User: A tyrosine sits in a loop just past one strand of my target, a KH domain-containing protein from an unclassified Bdellovibrio, and a 94-residue minibinder is designed to lie against it.

The target, possibly just one domain of the protein: MEEVSKPLVIRKRVASVEKTTAATVTPVACNKDEVIETVRKQLESFLHLLVDHPTEVKISVEQGERTTIFKIDCTQRNLGKVLGCKGKMITSLRNMALAVTARHGFRSIIEVPYYANANAVAESECKELKTAF

The starting binder: GARFRYKNKKGKFKYADLYEDEDGYWSLEVYKDYDDDEPELEIQFSKKTLKELGIKVPNEDDEYYEYYKSSADVVYKILGLDPEKTPLYLVYPN

Predicted structure:
Amino acid sequence: MEEVSKPLVIRKRVASVEKTTAATVTPVACNKDEVIETVRKQLESFLHLLVDHPTEVKISVEQGERTTIFKIDCTQRNLGKVLGCKGKMITSLRNMALAVTARHGFRSIIEVPYYANANAVAESECKELKTAF
Amino acid sequence: GARFRYKNKKGKFKYADLYEDEDGYWSLEVYKDYDDDEPELEIQFSKKTLKELGIKVPNEDDEYYEYYKSSADVVYKILGLDPEKTPLYLVYPN
């Protein structure tokens, strides 16, 4: 039968969107760096209120070609609070950051470290919420 | 799908994007930058390959940790990365 001939051929997408590969034009370019730093600070401040060891949680920024990356640098013992029960906290943070940056004309994502035993920490967060009520 | 950021053996950050296509094949795509249109590496494989490697097939209906753990295990094994030496950074697909 036919060989799988297509996966290794790297060809440019022919969609008209490729014509916009220049560094993205943003309607508020002069404010982008200020928005980024504000979001970084707000996310960091929120996390410091949420986690047990705030001094071990920091957020830095990396600029991709079209996407801003908020990099959460946090120790494993704080990761449970950052992720939240079933990942709901980090999902909420990602949605909030994206809503703000999209409003200002650019896309953002949030990076979180992966640790092999993060599930045990996340499960603990779920039990903690149940007992608090 | 799941996407991870990692530092390769040359010390360069890369993005590993893992997903199952409509045909039931799995693809692992490696990008230099998050926004790149084309991967620098694309590896396609089947569920059989994952089972032969002893890796649980990722399933988005699993609990959050189980899905990301199985996805991370695929990335480590397929790319030949050492979990003790190469941390992965979970990046939410957008």

How do they meet?

Advisor: That tyrosine is the target's Tyr114. A binder strand around positions 89 to 91 runs alongside the target strand leading to it, a binder helix lies nearby, and an acidic binder loop reaches the target's Arg13 and Arg66. All structures and binding changes here are computed predictions, not observations. Each trial is compared with the parent sequence, the best design so far.

User: Is the V91K variant a stronger binder?

Advisor: No, it is predicted to be weaker. The binder's Val91 rests against the target's Ile109 and Glu111, whereas the lysine variant cannot be placed reliably. A positive charge may be unwelcome near the target's Lys71 and Arg94.

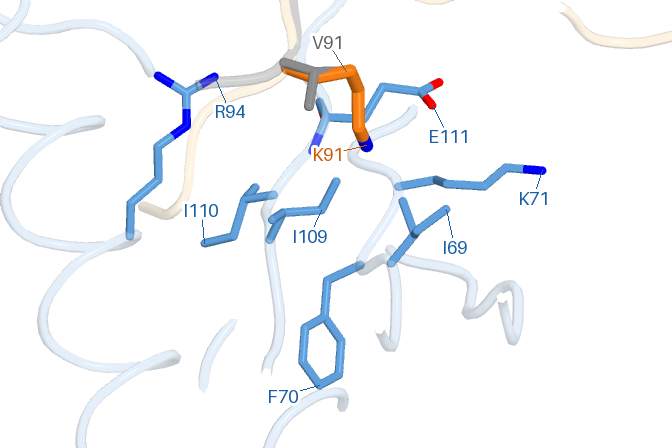
V91K laid onto the earlier design's pose near the target's Lys71, Arg94, Ile109 and Glu111, with the old side chain gray, the new one orange and target residues blue. In every panel, a dashed line is a polar contact in that particular model; the text follows the consensus of the predictions, so the two can differ.

User: With E38A, would the binder hold the target more firmly?

Advisor: No, about as firmly, by prediction. The binder's loop residue Glu38 loses its salt bridge to the target's Arg13, and alanine only grazes the target's Ala15. A new bridge from binder Asp35 to target Arg107 may compensate, or the old one may matter little.

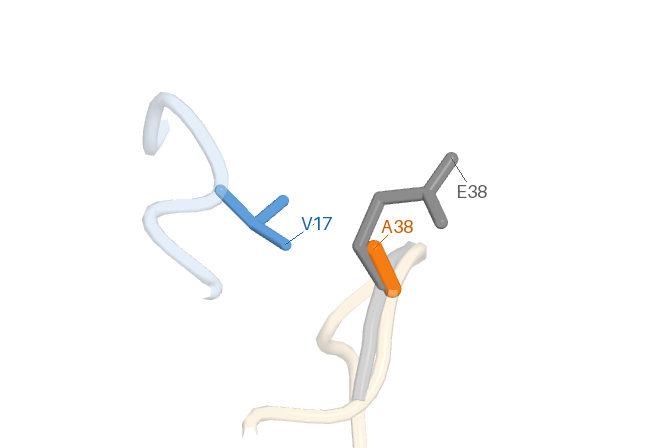
E38A near the target's Val17, with the old binder laid onto the new pose.

User: For binding, is V91Q an upgrade or a downgrade?

Advisor: A predicted upgrade. Glutamine keeps valine's contacts with the target's Ile109 and Glu111 and adds a hydrogen bond to Glu111. Its neutral amide probably suits a spot that mixes hydrophobic and charged groups. V91Q joins the parent sequence.

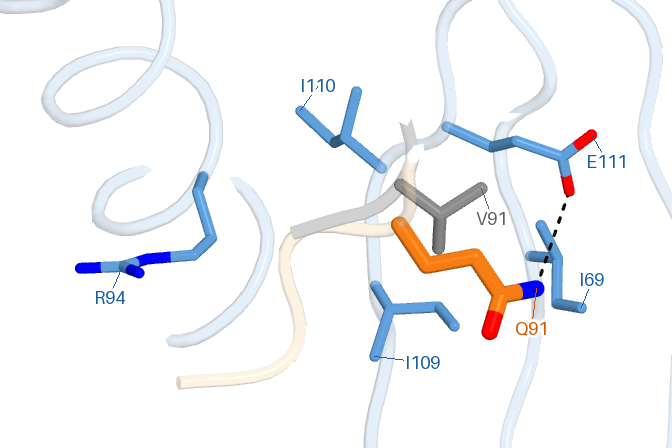
V91Q with the target's Ile109, Ile110 and Glu111.

User: Suppose D33R is present. Does the binder become poorer?

Advisor: Yes, poorer in the model. The binder's loop residue Asp33 just brushes the target's Lys19, and with arginine the arrangement is uncertain. Reversing the charge near a lysine could cause repulsion.

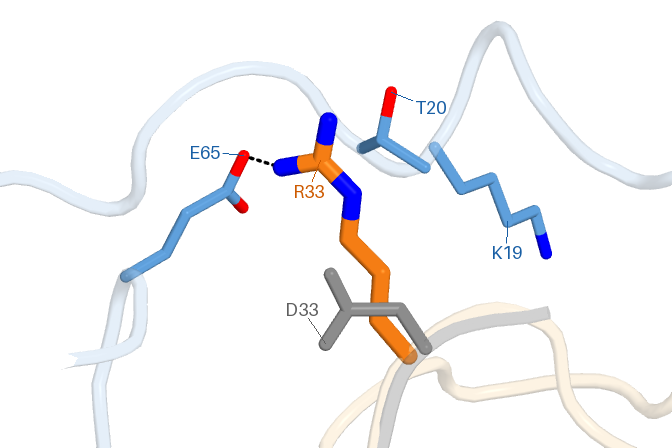
D33R with the target's Lys19, Thr20 and Glu65.

User: Would L90G strengthen the grip?

Advisor: No, the predicted grip weakens. This binder strand position keeps its backbone hydrogen bond to the target's Val112, but the binder settles differently. Glycine's flexibility and lack of a side chain may leave the strand poorly supported.

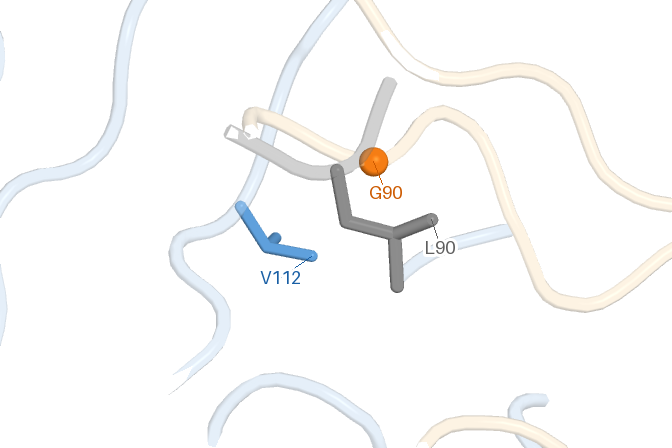
L90G with the target's Val112.

User: True or false: K69I makes the binder weaker.

Advisor: True, it is predicted to be far weaker. Lys69, on the binder's helix, lightly touches the target's Tyr114 and Ala116, and isoleucine leaves no dependable model of the complex. Such light contact does not explain so large a loss.

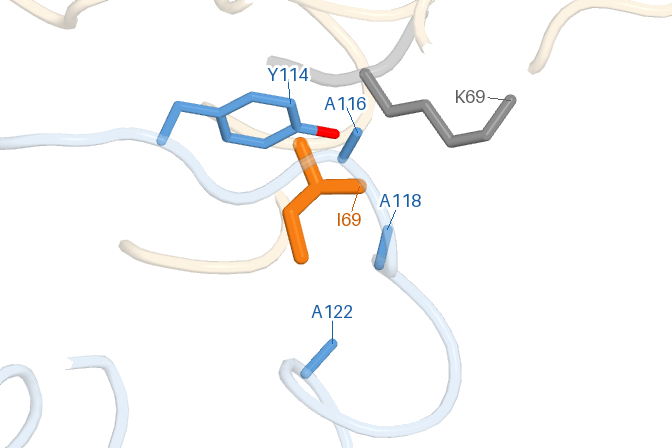
K69I with the target's Tyr114, Ala116 and Ala118.

User: Is the Y89S variant a stronger binder?

Advisor: No, it is expected to be much weaker. The binder's strand residue Tyr89 lies against the target's Glu111 and Pro113, while the serine variant finds no convincing placement. Aromatic rings stack well on proline, and serine is probably too small to substitute.

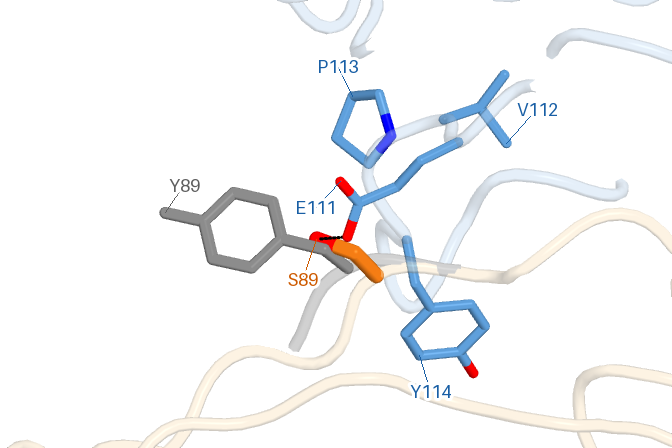
Y89S with the target's Glu111 and Pro113.

User: With Y89M, would it hold on more firmly?

Advisor: No, far less firmly in the prediction, again with an uncertain structure. Methionine is larger than serine and hydrophobic, so the target's Glu111 and Pro113 seem to favor the flat ring itself.

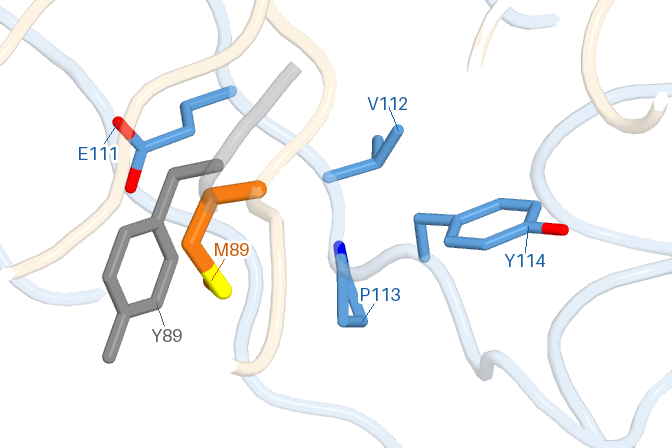
Y89M with the target's Glu111, Pro113 and Tyr114.

User: Is L90M an upgrade or a downgrade?

Advisor: An upgrade, as computed. Methionine retains leucine's backbone bond to the target's Val112 and adds side-chain contact with Val112 and Tyr114. Its long, unbranched chain plausibly reaches surface that leucine misses. The parent sequence now carries L90M/V91Q.

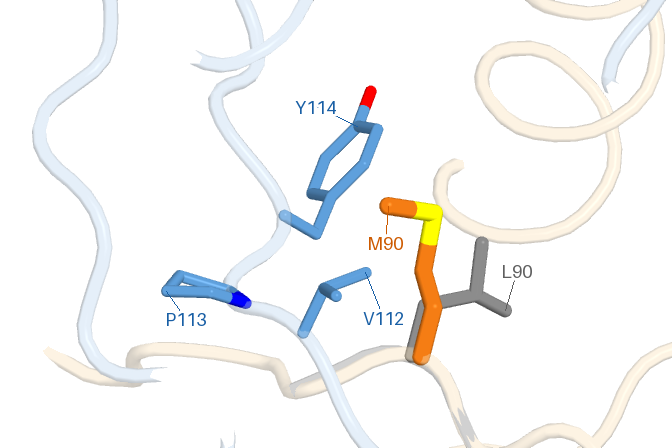
L90M with the target's Val112, Pro113 and Tyr114.

User: Suppose K69Y is present. Is the binder poorer?

Advisor: Yes, much poorer by prediction. Lysine's light contact with the target's Tyr114 and Ala116 gives way to a complex that cannot be modelled with confidence. Like isoleucine, tyrosine may lack the slenderness or charge this position needs.

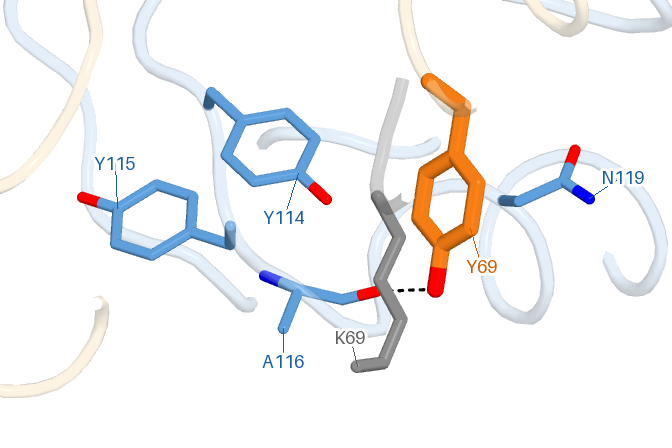
K69Y with the target's Tyr114, Tyr115, Ala116 and Asn119.

User: Would Y64F strengthen the grip?

Advisor: No, predicted binding stays roughly level. On the binder's helix, either ring meets the target's Lys86 and Gly87, with phenylalanine trading the target's Leu83 for its Ile90. The hydroxyl appears dispensable, and the parent sequence keeps tyrosine.

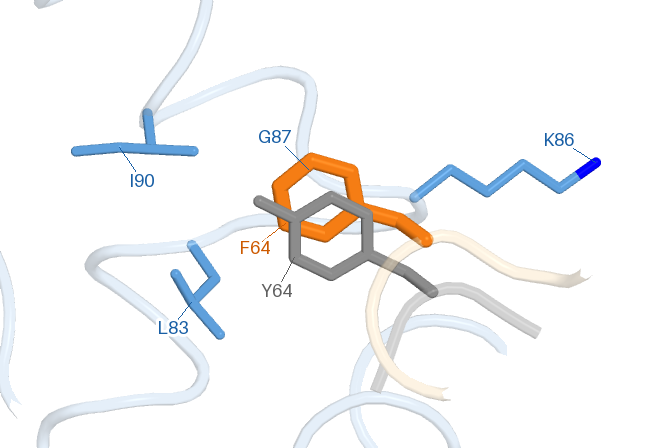
Y64F with the target's Leu83, Lys86, Gly87 and Ile90.

User: True or false: N59S makes the binder weaker.

Advisor: False, it is predicted to be stronger. Neither asparagine nor serine in this binder loop makes lasting contact with the target. The bridge from binder Glu38 to target Arg13 reappears, but the contacts give no clear explanation. The parent sequence becomes N59S/L90M/V91Q.

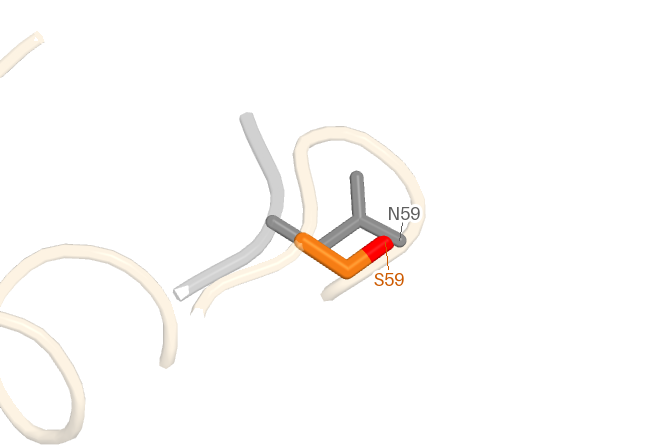
N59S, with no target residue close enough to draw.

User: Is the Y68E variant a stronger binder?

Advisor: No, the model makes it weaker. Both residues at this binder helix position only skim the target's Tyr114. However, the binder's Tyr65 loses contact with the target's Leu79, Tyr114 and Tyr115, suggesting that Tyr68 helps position it.

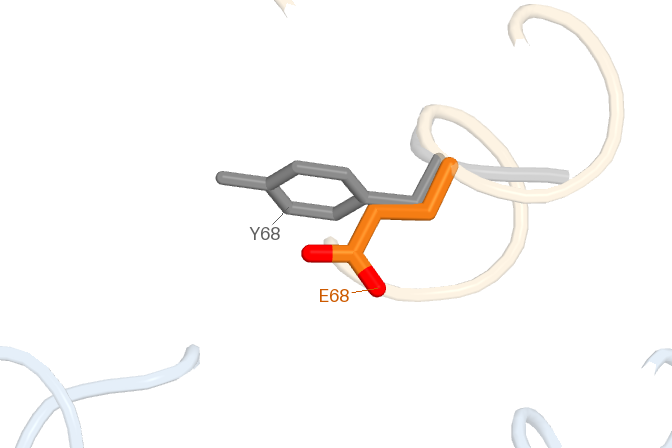
Y68E, with no target residue close enough to draw.

User: With K69F, would it hold on more firmly?

Advisor: No, it is expected to hold far less firmly. In the current parent sequence, Lys69 leans on the target's Tyr114 and hydrogen-bonds to the backbone of its Ala116. The phenylalanine complex is unresolved. Lysine's flexible stem and amino tip seem to do a job that isoleucine and the rings cannot.

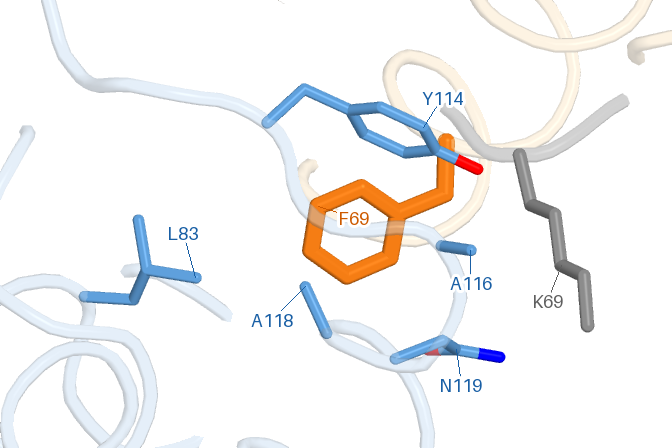
K69F with the target's Tyr114, Ala116, Ala118 and Asn119.

User: Is E38P an upgrade or a downgrade?

Advisor: A large predicted downgrade. The bridge to the target's Arg13 disappears, the binder moves, and backbone bonds from binder Glu42 and Gln44 to target Arg11 and Val9 break. Since alanine is tolerated, proline's constrained backbone is a likelier cause than the lost charge.

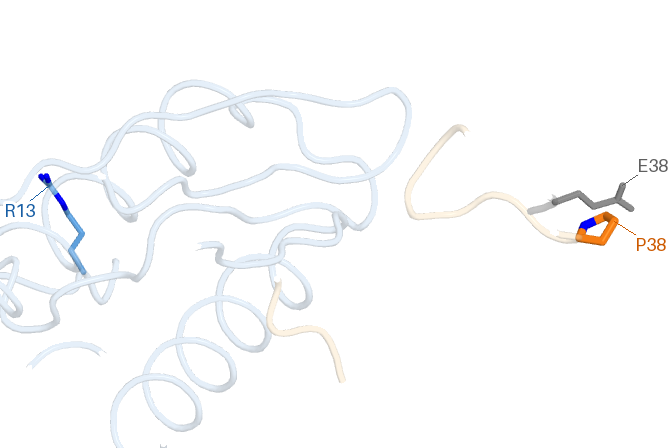
E38P with the target's Arg13.

User: Suppose M90I is present. Is the binder poorer?

Advisor: Yes, it is computed to be poorer. Isoleucine keeps the backbone bond to the target's Val112 and touches its Tyr114, but loses side-chain contact with Val112. A shorter, branched residue apparently fills this space less well.

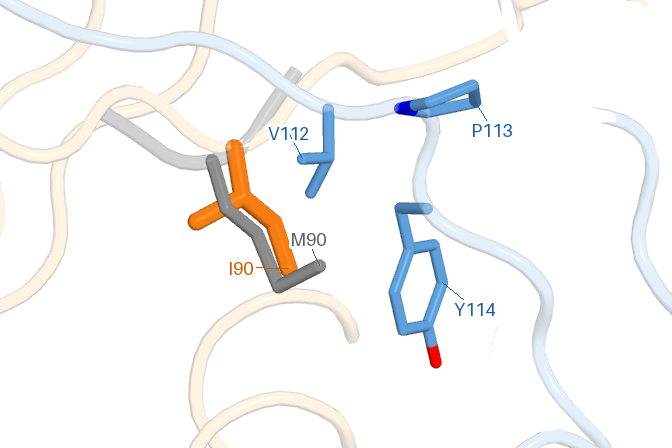
M90I with the target's Val112, Pro113 and Tyr114.

User: Would E40W strengthen the grip?

Advisor: No, it weakens the modelled grip. Either residue on this binder strand pairs its backbone with the target's Arg13, and tryptophan adds no contact of its own. Glutamate may better suit the target's positive Lys12 and Arg13, though the contacts do not establish that.

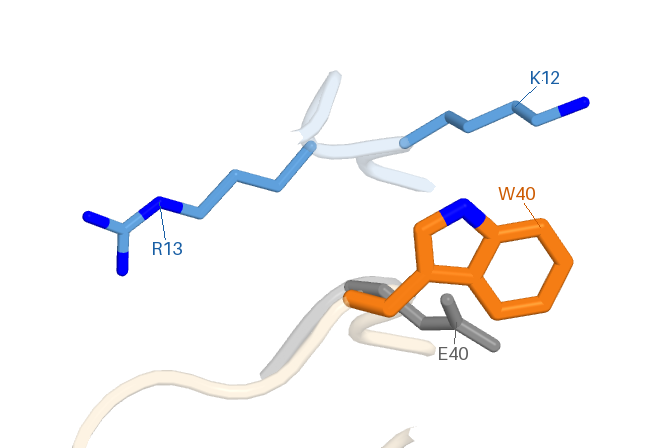
E40W with the target's Lys12 and Arg13.

User: True or false: Y65E makes the binder weaker.

Advisor: True, far weaker in the prediction. The binder's Tyr65 nestles among the target's Leu79, Leu83, Tyr114, Tyr115, Ala118, Asn119 and Ala122, and hydrogen-bonds to the Tyr115 backbone. Glutamate keeps none of this, and the binder is displaced, losing distant contacts too. This largely hydrophobic pocket probably anchors the helix and suits a charge poorly.

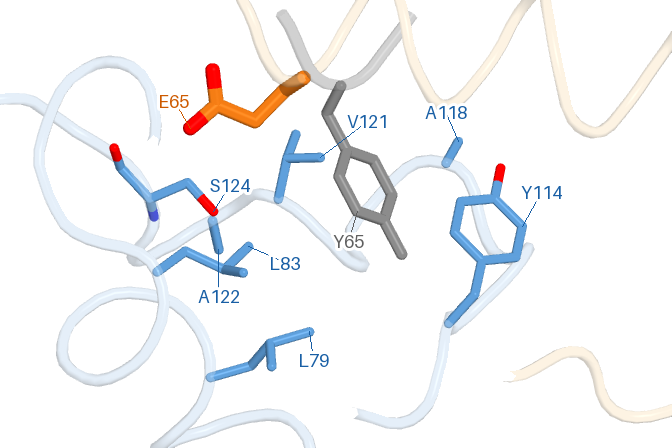
Y65E with the target's Leu79, Leu83, Tyr114, Ala118 and Ala122.

User: Is the E38Y variant a stronger binder?

Advisor: No, it is predicted to bind about as well. Tyrosine rests against the target's Arg13 in place of the salt bridge. As with alanine, the charge seems optional, and the parent sequence keeps glutamate.

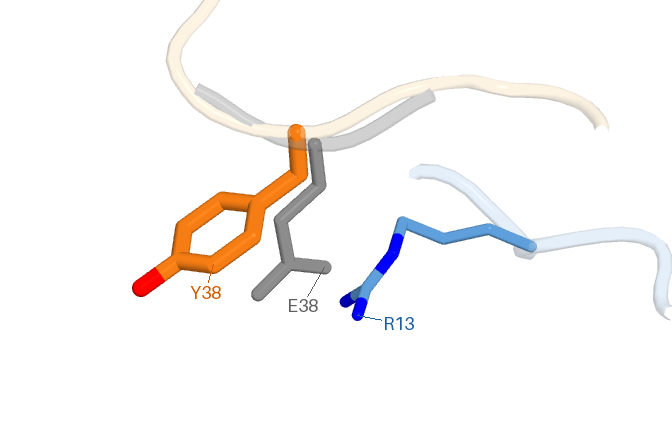
E38Y with the target's Arg13.

User: Which design is best overall?

Advisor: N59S/L90M/V91Q, which is predicted to bind far better than the starting design, with a confidently modelled interface.

Its sequence: GARFRYKNKKGKFKYADLYEDEDGYWSLEVYKDYDDDEPELEIQFSKKTLKELGIKVPSEDDEYYEYYKSSADVVYKILGLDPEKTPLYMQYPN

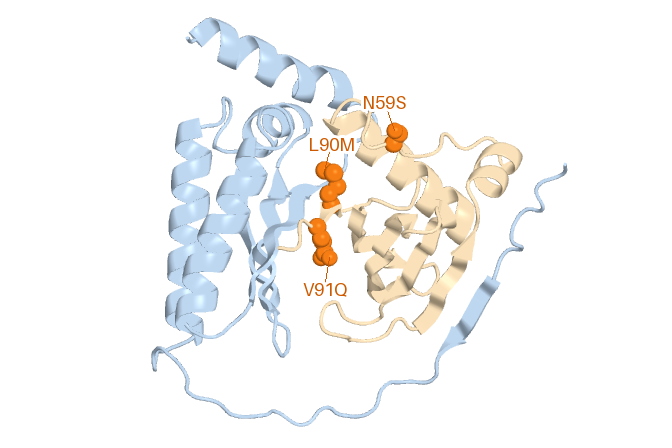
The whole final complex, with the target pale blue, the binder pale orange and the side chains that differ from the start as orange spheres.

User: What does this target want from a binder?

Advisor: The predictions favor a binder strand paired with the target's Ile110 to Tyr114 stretch. On that binder strand, they prefer tyrosine at 89 against the target's Pro113, unbranched methionine at 90 against its Val112 and Tyr114, and neutral glutamine at 91 bonding to its Glu111.

On the binder's helix, they favor Tyr65 in the hydrophobic pocket, Tyr68 as its likely support, and Lys69 reaching the target's Ala116 backbone. Either tyrosine or phenylalanine serves at 64, and serine is preferred at loop position 59 for unclear reasons. Another binder strand, from Glu40 to Gln44, pairs with the target's Val9 to Arg13, while the acidic binder loop meets the target's Arg66. Binder position 38 accepts glutamate, alanine or tyrosine.

The binder changes they disfavor are arginine at 33, lysine at 91, proline at 38, tryptophan at 40, and glycine or isoleucine at 90. They also argue against giving up the rings at 65, 68 and 89, or replacing Lys69 with a bulky hydrophobic side chain.